Substitutions in a minibinder against a VOC domain-containing protein

The target is a VOC domain-containing protein from Enterobacterales, possibly one domain of a longer chain: MFSYVMLGTNDLSTAIRFYDPLMELLGHPQAGRNEEGASWGTFCDNHTTGLCIGRPFNRQRAGIGNGTMVALNARSFEHIQQLHALALNLGGTDEGVPDHRPQYGQGFHSAYVRDPDGNKVAFVYYAGEG

The starting binder has 83 residues: MRKFFVVAIQYDYDDKGDFDNVSVETLDIEVDDNLSDEEVLEIAWEEILKEYPDEEFDEEYVNLYVFELDEDGRAYDVIKRLN

Predicted starting complex, target first:
Amino acid sequence: MFSYVMLGTNDLSTAIRFYDPLMELLGHPQAGRNEEGASWGTFCDNHTTGLCIGRPFNRQRAGIGNGTMVALNARSFEHIQQLHALALNLGGTDEGVPDHRPQYGQGFHSAYVRDPDGNKVAFVYYAGEG
Amino acid sequence: MRKFFVVAIQYDYDDKGDFDNVSVETLDIEVDDNLSDEEVLEIAWEEILKEYPDEEFDEEYVNLYVFELDEDGRAYDVIKRLN
Repeated sequence: MFSYVMLGTNDLSTAIRFYDPLMELLGHPQAGRNEEGASWGTFCDNHTTGLCIGRPFNRQRAGIGNGTMVALNARSFEHIQQLHALALNLGGTDEGVPDHRPQYGQGFHSAYVRDPDGNKVAFVYYAGEG
Repeated sequence: MRKFFVVAIQYDYDDKGDFDNVSVETLDIEVDDNLSDEEVLEIAWEEILKEYPDEEFDEEYVNLYVFELDEDGRAYDVIKRLN
């Protein structure tokens, strides 16, 4: 579905220190980085799935698109708990503790943080009905 | 000198085997050039214990992620010891 999602940062070094450990725990390899940004995920053979963090192209400060969120797939509710706790330790802000949220779907589990630039990120898992 | 961002993570489980908590601590280290990955991991572990002596980190259960930093302080590579 997505090739990649781009999130803005005003401090690339801080953003990388936040996302590198989270992406390791999520199992998404480092893909690339330069002075303008960093990326994780798969970027090969027109089969891409990635997250990019970078400075805005227009050279203005990065801001938060109100109502925008990126949700990342976790493998279990325990994985959501681990990701949420790690993100908070790395300088993230709590926006919703790990919980079962069936109002969004049967077996839907999620947690929410904001990264150091204020971008909202979710960790989600859909438990089977089995 | 080589610079690293160290992340120590340990998952704690209760008596029933259910996930209870995660312990996470971080620090930066500088080490001499030409050390092996194993030597860097040993230094990182020793520095974690020294800096956080009250944490209940156990060498058998802790996972270490040691990110090498470039001259701008940006992580670009990682050395891991996972349990």

The site is largely helical. One stretch of the target presents Ser13, Ile16, Arg17, Asp20, Pro21 and Glu24, with Gln30 and Arg33 nearby, and another presents Glu78, Gln81, Gln82, Ala85, Leu86 and Asn89. The binder lays four strands and their loops across both. All structures and binding effects here are computed, not measured. Each variant is made from, and compared with, the best design so far, which I call the incumbent.

The first variant, Phe67Asn in the binder's third strand, comes out behind in the prediction. The phenylalanine ring rests on the target's Asp20, Pro21 and Glu24, and with asparagine the complex cannot be placed reliably. A small amide probably cannot cover the proline and the flanking side chains as a broad ring does. Phe67 stays.

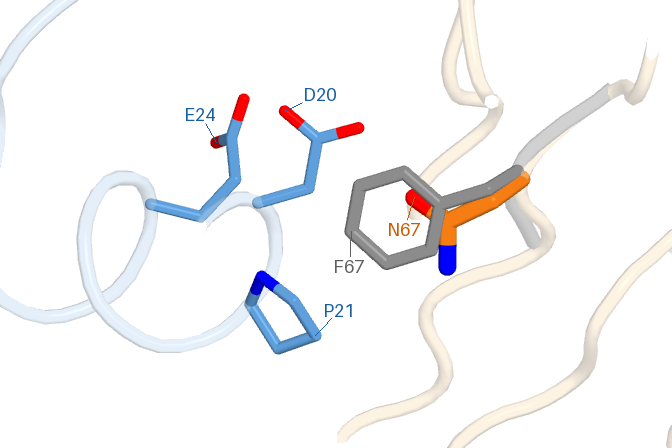
Phe67Asn, laid onto the earlier pose beside target Asp20, Pro21 and Glu24, with the old side chain gray, the new one orange and target residues blue. Each close-up shows one of several predicted models, with close polar atoms joined by dashes; the text goes by what most predictions agree on, which may be fewer bonds.

Arg74Ile, in the loop between the third and fourth strands, is predicted to stabilize the complex. The arginine lies against the target's Leu12, Ser13 and Ile16 and makes a backbone hydrogen bond to Arg33, but it also brings a positive charge close to the target's Arg55. Isoleucine keeps those three neighbours and trades the hydrogen bond for packing against Arg33. The likely benefit is a nonpolar side chain on a partly nonpolar patch, without the repulsion. This becomes the incumbent.

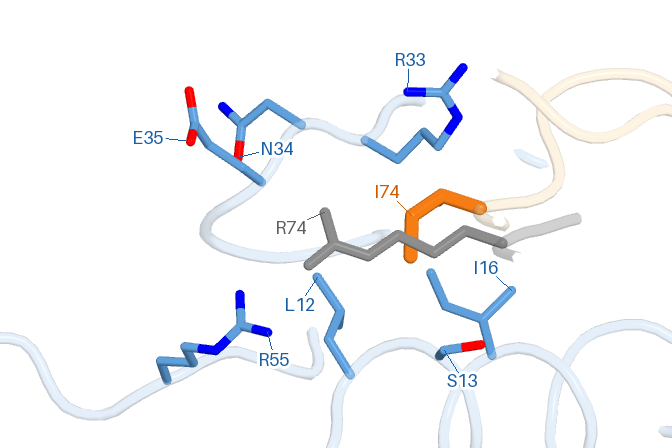
Arg74Ile, with target Leu12, Ser13, Ile16, Arg33 and Arg55.

Ser23Thr in the second strand, together with Tyr76Phe in the fourth, is predicted to be tolerated, with no real gain. Position 23 has no lasting contact with the target in either form. Tyr76 leans on the target's Arg33, whereas phenylalanine only grazes Arg33 and Gln30, and the binder's Tyr13 loses a hydrogen bond to target Gln82. Neither that bond nor the hydroxyl at 76 seems essential. The incumbent is unchanged.

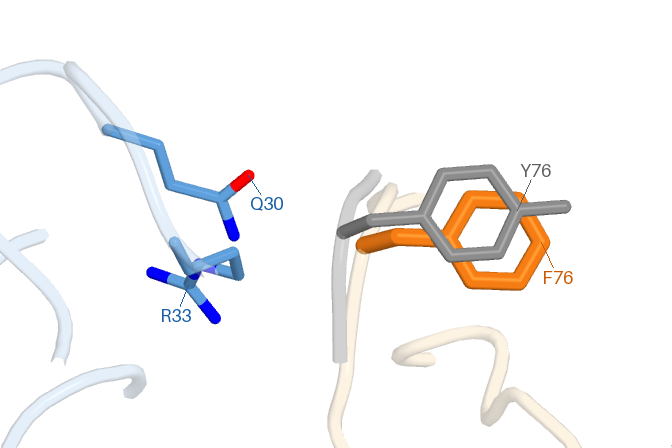
Tyr76Phe, with target Gln30 and Arg33.

Asp77Glu, also in the fourth strand, leaves the prediction about level. Both acids merely brush the target's Gln30, so the extra methylene appears to reach nothing useful. Asp77 is retained.

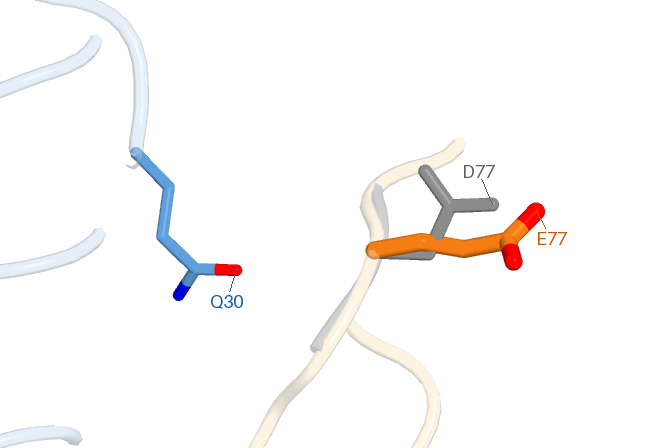
Asp77Glu, with target Gln30.

Asp70Ile, in the loop after the third strand, is predicted to be severely damaging, and the variant has no dependable pose. The incumbent's contacts do not explain this: Asp70 forms a salt bridge with the target's Arg33 in the starting design, but has no persistent partner now. Aspartate often supports a turn, so a branched hydrophobe may distort the loop, or an acid near Arg33 may help even without a fixed pairing. The substitution is dropped.

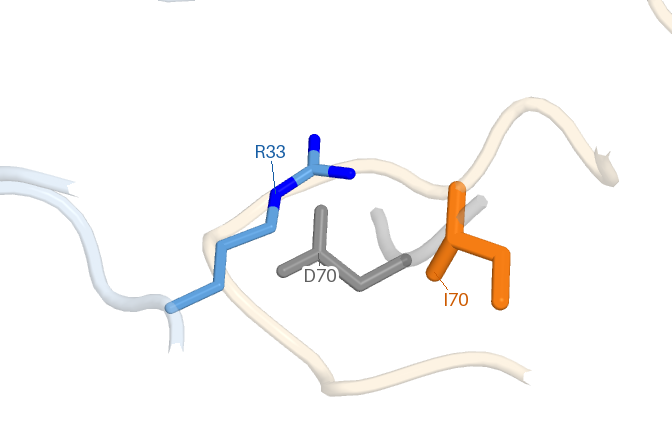
Asp70Ile, with target Arg33.

The next variant combines Phe5Met in the first strand with Phe19Leu in the loop that follows, and it is far inferior by the score. Methionine still lies against the target's Arg17, as Phe5 does. Phe19 covers the target's Gln81, Gln82 and Ala85, while leucine touches Glu78 and Gln81, and the binder's Ile74 loses contact with target Leu12. Removing two rings may thin the packing at both ends of the site, but this variant cannot apportion the loss. Neither substitution is kept.

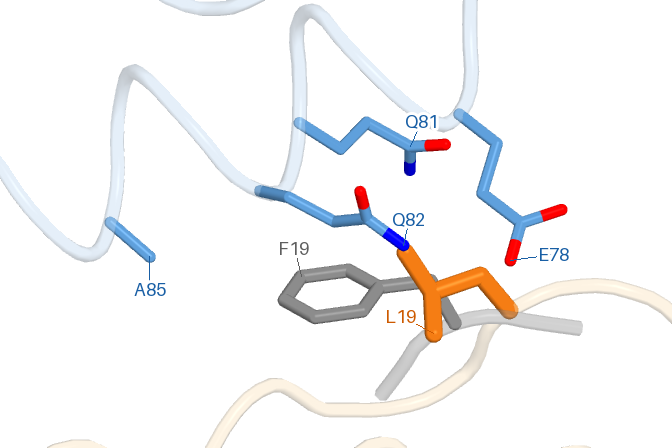
Phe19Leu, with target Glu78, Gln81, Gln82 and Ala85.

Tyr11Val in the first strand, paired with Ala75Pro in the loop before the fourth, comes out ahead in the prediction. Tyr11 touches the target's Leu25 and Gln82, and the smaller valine sits against Glu78 and Gln82. Proline preserves alanine's backbone hydrogen bond to target Arg33 and adds packing on Arg17 and Asp20, perhaps stiffening the loop too. The neighbours resettle: binder Phe5 reaches target Leu90, Ile9 moves from Leu86 to Leu25, and Val22 picks up Gln82 as Tyr13 and Phe19 let it go. The credit cannot be divided, and both substitutions enter the incumbent.

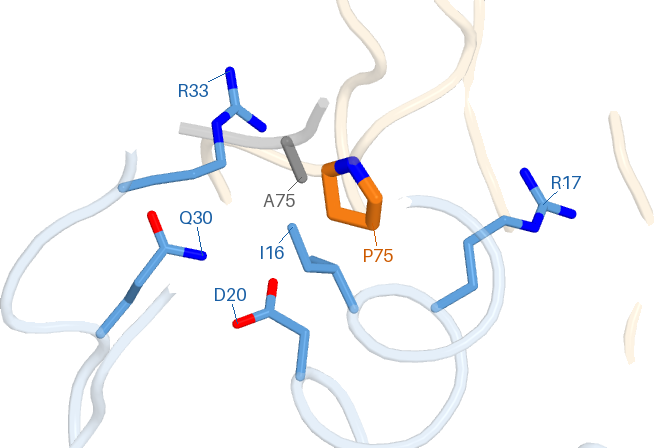
Ala75Pro, with target Ile16, Arg17, Asp20, Gln30 and Arg33.

Phe19Leu, now on its own, is predicted to be harmless but no better. In this incumbent Phe19 contacts only the target's Gln81, and leucine reaches both Gln81 and Glu78. Binder Ile9 regains target Leu86 and Val22 gains Gln81, while Val11 leaves Glu78. A ring therefore seems optional here. That casts suspicion on Phe5Met in the earlier pair, although Phe19 had broader contacts in that background and may have mattered more. The incumbent keeps phenylalanine.

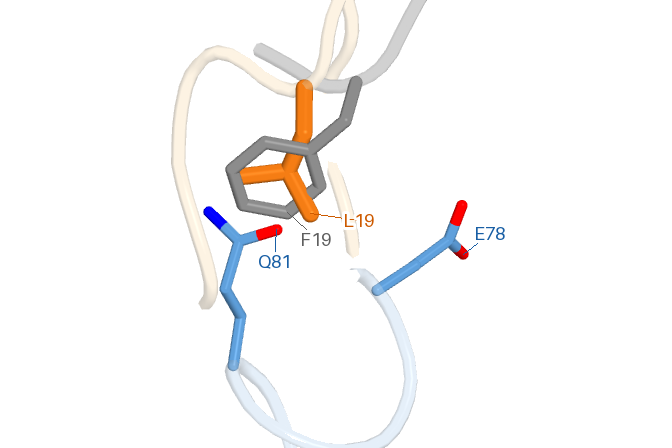
Phe19Leu, with target Glu78 and Gln81.

Tyr65Lys with Phe67Ile, both in the third strand, is predicted to destabilize the complex greatly. The two rings normally cover the target's Glu24, with Phe67 extending over Asp20 and Pro21, and without them no convincing pose emerges. Lysine could in principle pair with Glu24, but any such attraction seems unable to make up for the flat surface lost. Both rings stay.

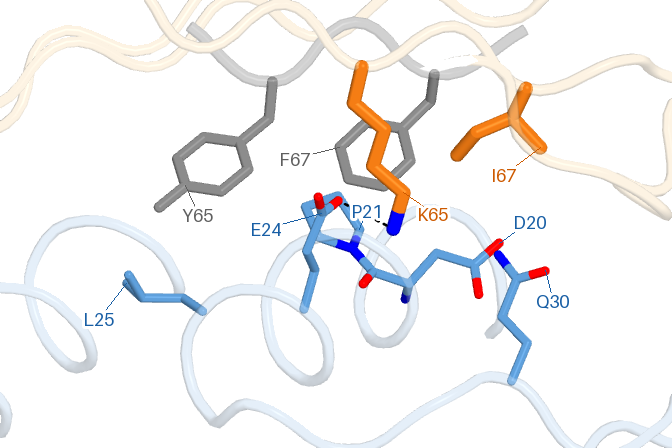
Tyr65Lys and Phe67Ile, with target Asp20, Pro21, Glu24, Leu25 and Gln30.

Pro75Trp with Tyr76Glu, where the loop enters the fourth strand, falls far behind in the prediction. Proline's packing on the target's Arg17 and Asp20 and its backbone bond to Arg33 give way to a different pose, and Tyr76's light touch on Arg33 goes too. Tryptophan now lies against target Thr14, Arg17 and Leu90, and the glutamate's backbone bonds to Arg17. The indole may be too large for proline's place, though the new charge could contribute. The pair is discarded.

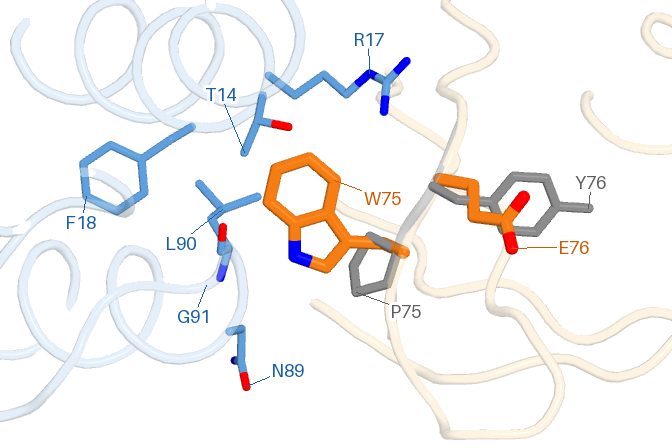
Pro75Trp and Tyr76Glu, with the old binder laid onto the new pose near target Thr14, Arg17 and Leu90.

With Pro75Ser alone, the design is inferior by the score. The binder again shifts, and serine holds none of proline's contacts with the target's Arg17, Asp20 and Arg33. Since serine is small, bulk cannot be the only way to upset this position. Proline's compact nonpolar ring and restricted backbone probably help seat the loop, and it remains in place.

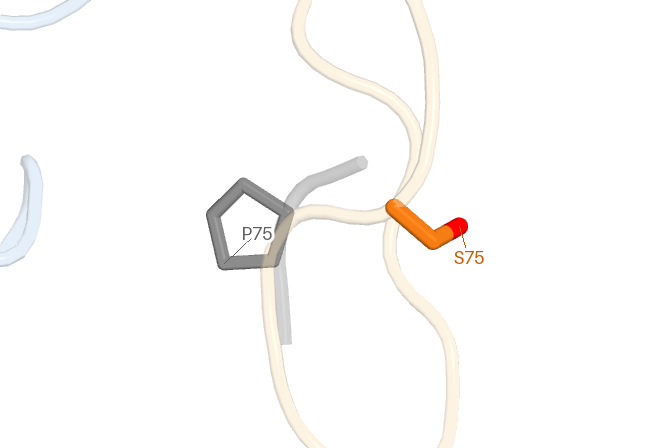
Pro75Ser, with the old binder laid onto the new pose and no target residue near enough to draw.

Thr26Asn, in the second strand, is predicted to be advantageous. Both residues hydrogen bond to the target's Asn89. Binder Ile9 returns from target Leu25 to Leu86, while Val11 loses Glu78 and Gly73 loses a backbone bond to Arg17. The longer amide may meet Asn89 at a better angle, but the contacts offer no clear explanation. Asn26 joins the incumbent.

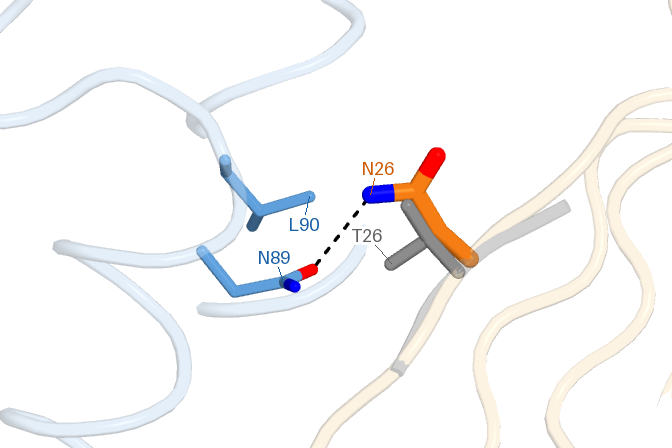
Thr26Asn, with target Asn89 and Leu90.

Val7Lys in the first strand and Asp28Glu in the second are together predicted to be very harmful. Val7 sits on the target's Pro21 and Asp28 forms a salt bridge with Arg17, whereas the variant cannot be docked with any confidence. Lysine would put a charge into a nonpolar contact, which seems the more disruptive change, although the longer glutamate could also misplace the salt bridge. Neither goes forward.

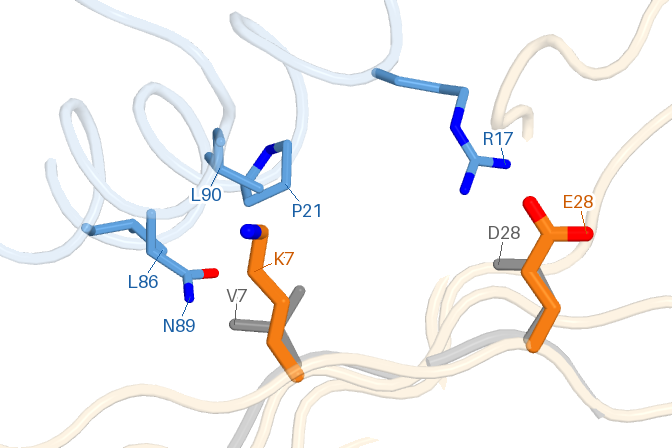
Val7Lys and Asp28Glu, laid onto the earlier pose near target Arg17, Pro21 and Leu86.

For Asn63Asp with Phe67His, both in the third strand, the predicted effect is neutral. Position 63 makes no regular target contact either way. Histidine gives up phenylalanine's contact with the target's Glu24, but still covers Asp20 and Pro21 and adds a hydrogen bond to Asp20. Binder Phe5 also gains target Pro21, and Val11 regains Glu78. Set beside the asparagine and isoleucine variants, this suggests that a flat ring matters more at 67 than hydrophobicity alone. The incumbent stands.

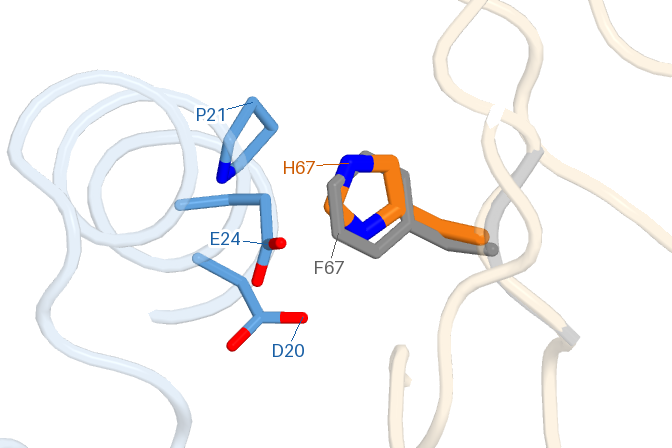
Phe67His, with target Asp20, Pro21 and Glu24.

Asp28Gln in the second strand, with Asp70Gly in the loop after the third, is much inferior by the score. In this incumbent both aspartates form salt bridges, Asp28 with the target's Arg17 and Asp70 with Arg33. Neither replacement engages the target, and the binder adopts another pose. Losing two charge pairs is a plausible cause, and glycine may also loosen the loop. Both acids are kept.

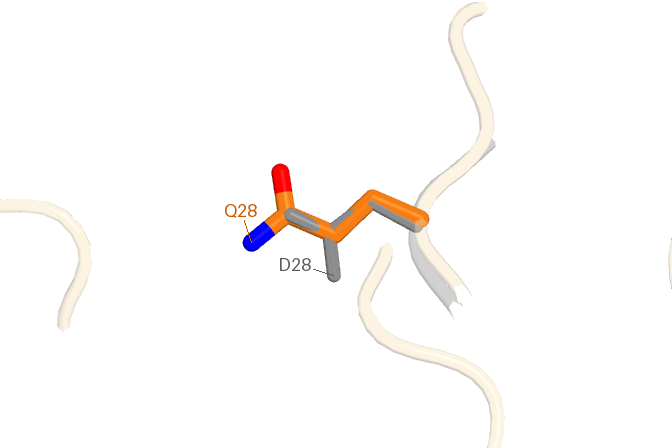
Asp28Gln, with the old binder laid onto the new pose and no target residue within drawing range.

Asp12Asn in the first strand, with Tyr76Gln in the fourth, is predicted to be helpful. Position 12 has no stable target contact before or after, though the binder sheds a negative charge. Tyr76 only skims the target's Gln30 and Arg33, whereas glutamine packs against Arg33 and makes a backbone hydrogen bond to Gln30, perhaps because a slimmer side chain lets the strand settle closer. Binder Phe5 exchanges target Leu90 for Pro21 and Val11 gains Glu78, while Ile74 loses Ile16 and Asp70 loses its salt bridge. The new contacts point to position 76, but it is not tested alone. Both substitutions are kept.

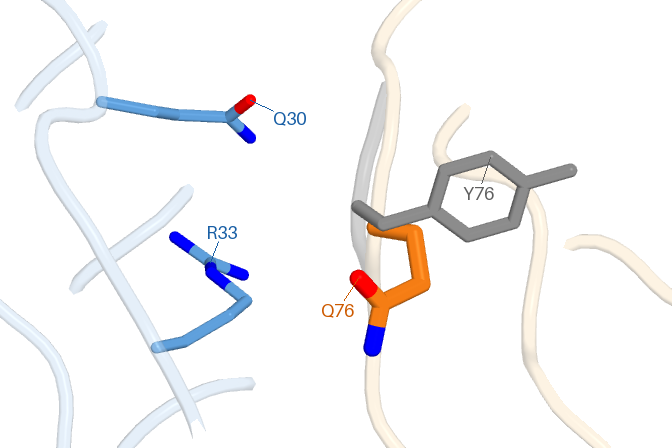
Tyr76Gln, with target Gln30 and Arg33.

That variant is the best of the run, far superior to the start by the score and with a confidently modelled interface. It carries Tyr11Val, Asp12Asn, Thr26Asn, Arg74Ile, Ala75Pro and Tyr76Gln: MRKFFVVAIQVNYDDKGDFDNVSVENLDIEVDDNLSDEEVLEIAWEEILKEYPDEEFDEEYVNLYVFELDEDGIPQDVIKRLN

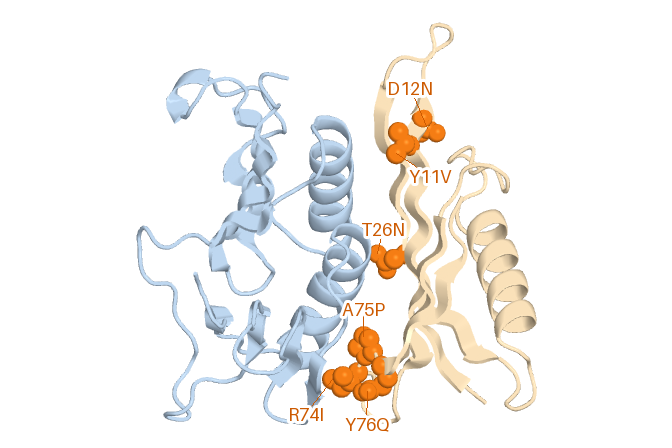
The final complex, with the target pale blue, the binder pale orange and side chains that differ from the start as orange spheres.

Against this target, the predictions favor a binder sheet that covers both helical stretches with mostly nonpolar side chains. The clearest preference is for a flat ring at binder position 67, over the target's Asp20, Pro21 and Glu24. Around it the best design retains Phe5 and Val7 on target Pro21, Tyr65 and Lys80 at Glu24, and Asp28 paired with Arg17, although none of these is tested singly. On the other stretch, binder Ile9, Val11, Val22 and Val24 cover the surface from target Glu78 to Asn89, Tyr13 bonds to Glu78, and asparagine is preferred to threonine at 26, opposite Asn89. Position 19 takes phenylalanine or leucine in the later background.

Near the target's Ile16 and Arg33, the predictions favor isoleucine at binder position 74, proline at 75 and probably glutamine at 76, with aspartate left at 70 even though its salt bridge comes and goes. They argue against a positive charge near target Arg55, against replacing Pro75 or Asp70 with the residues tried here, and against stripping the rings from the third strand. With less certainty, they also disfavor a charge at 7, methionine at 5 and any change to Asp28.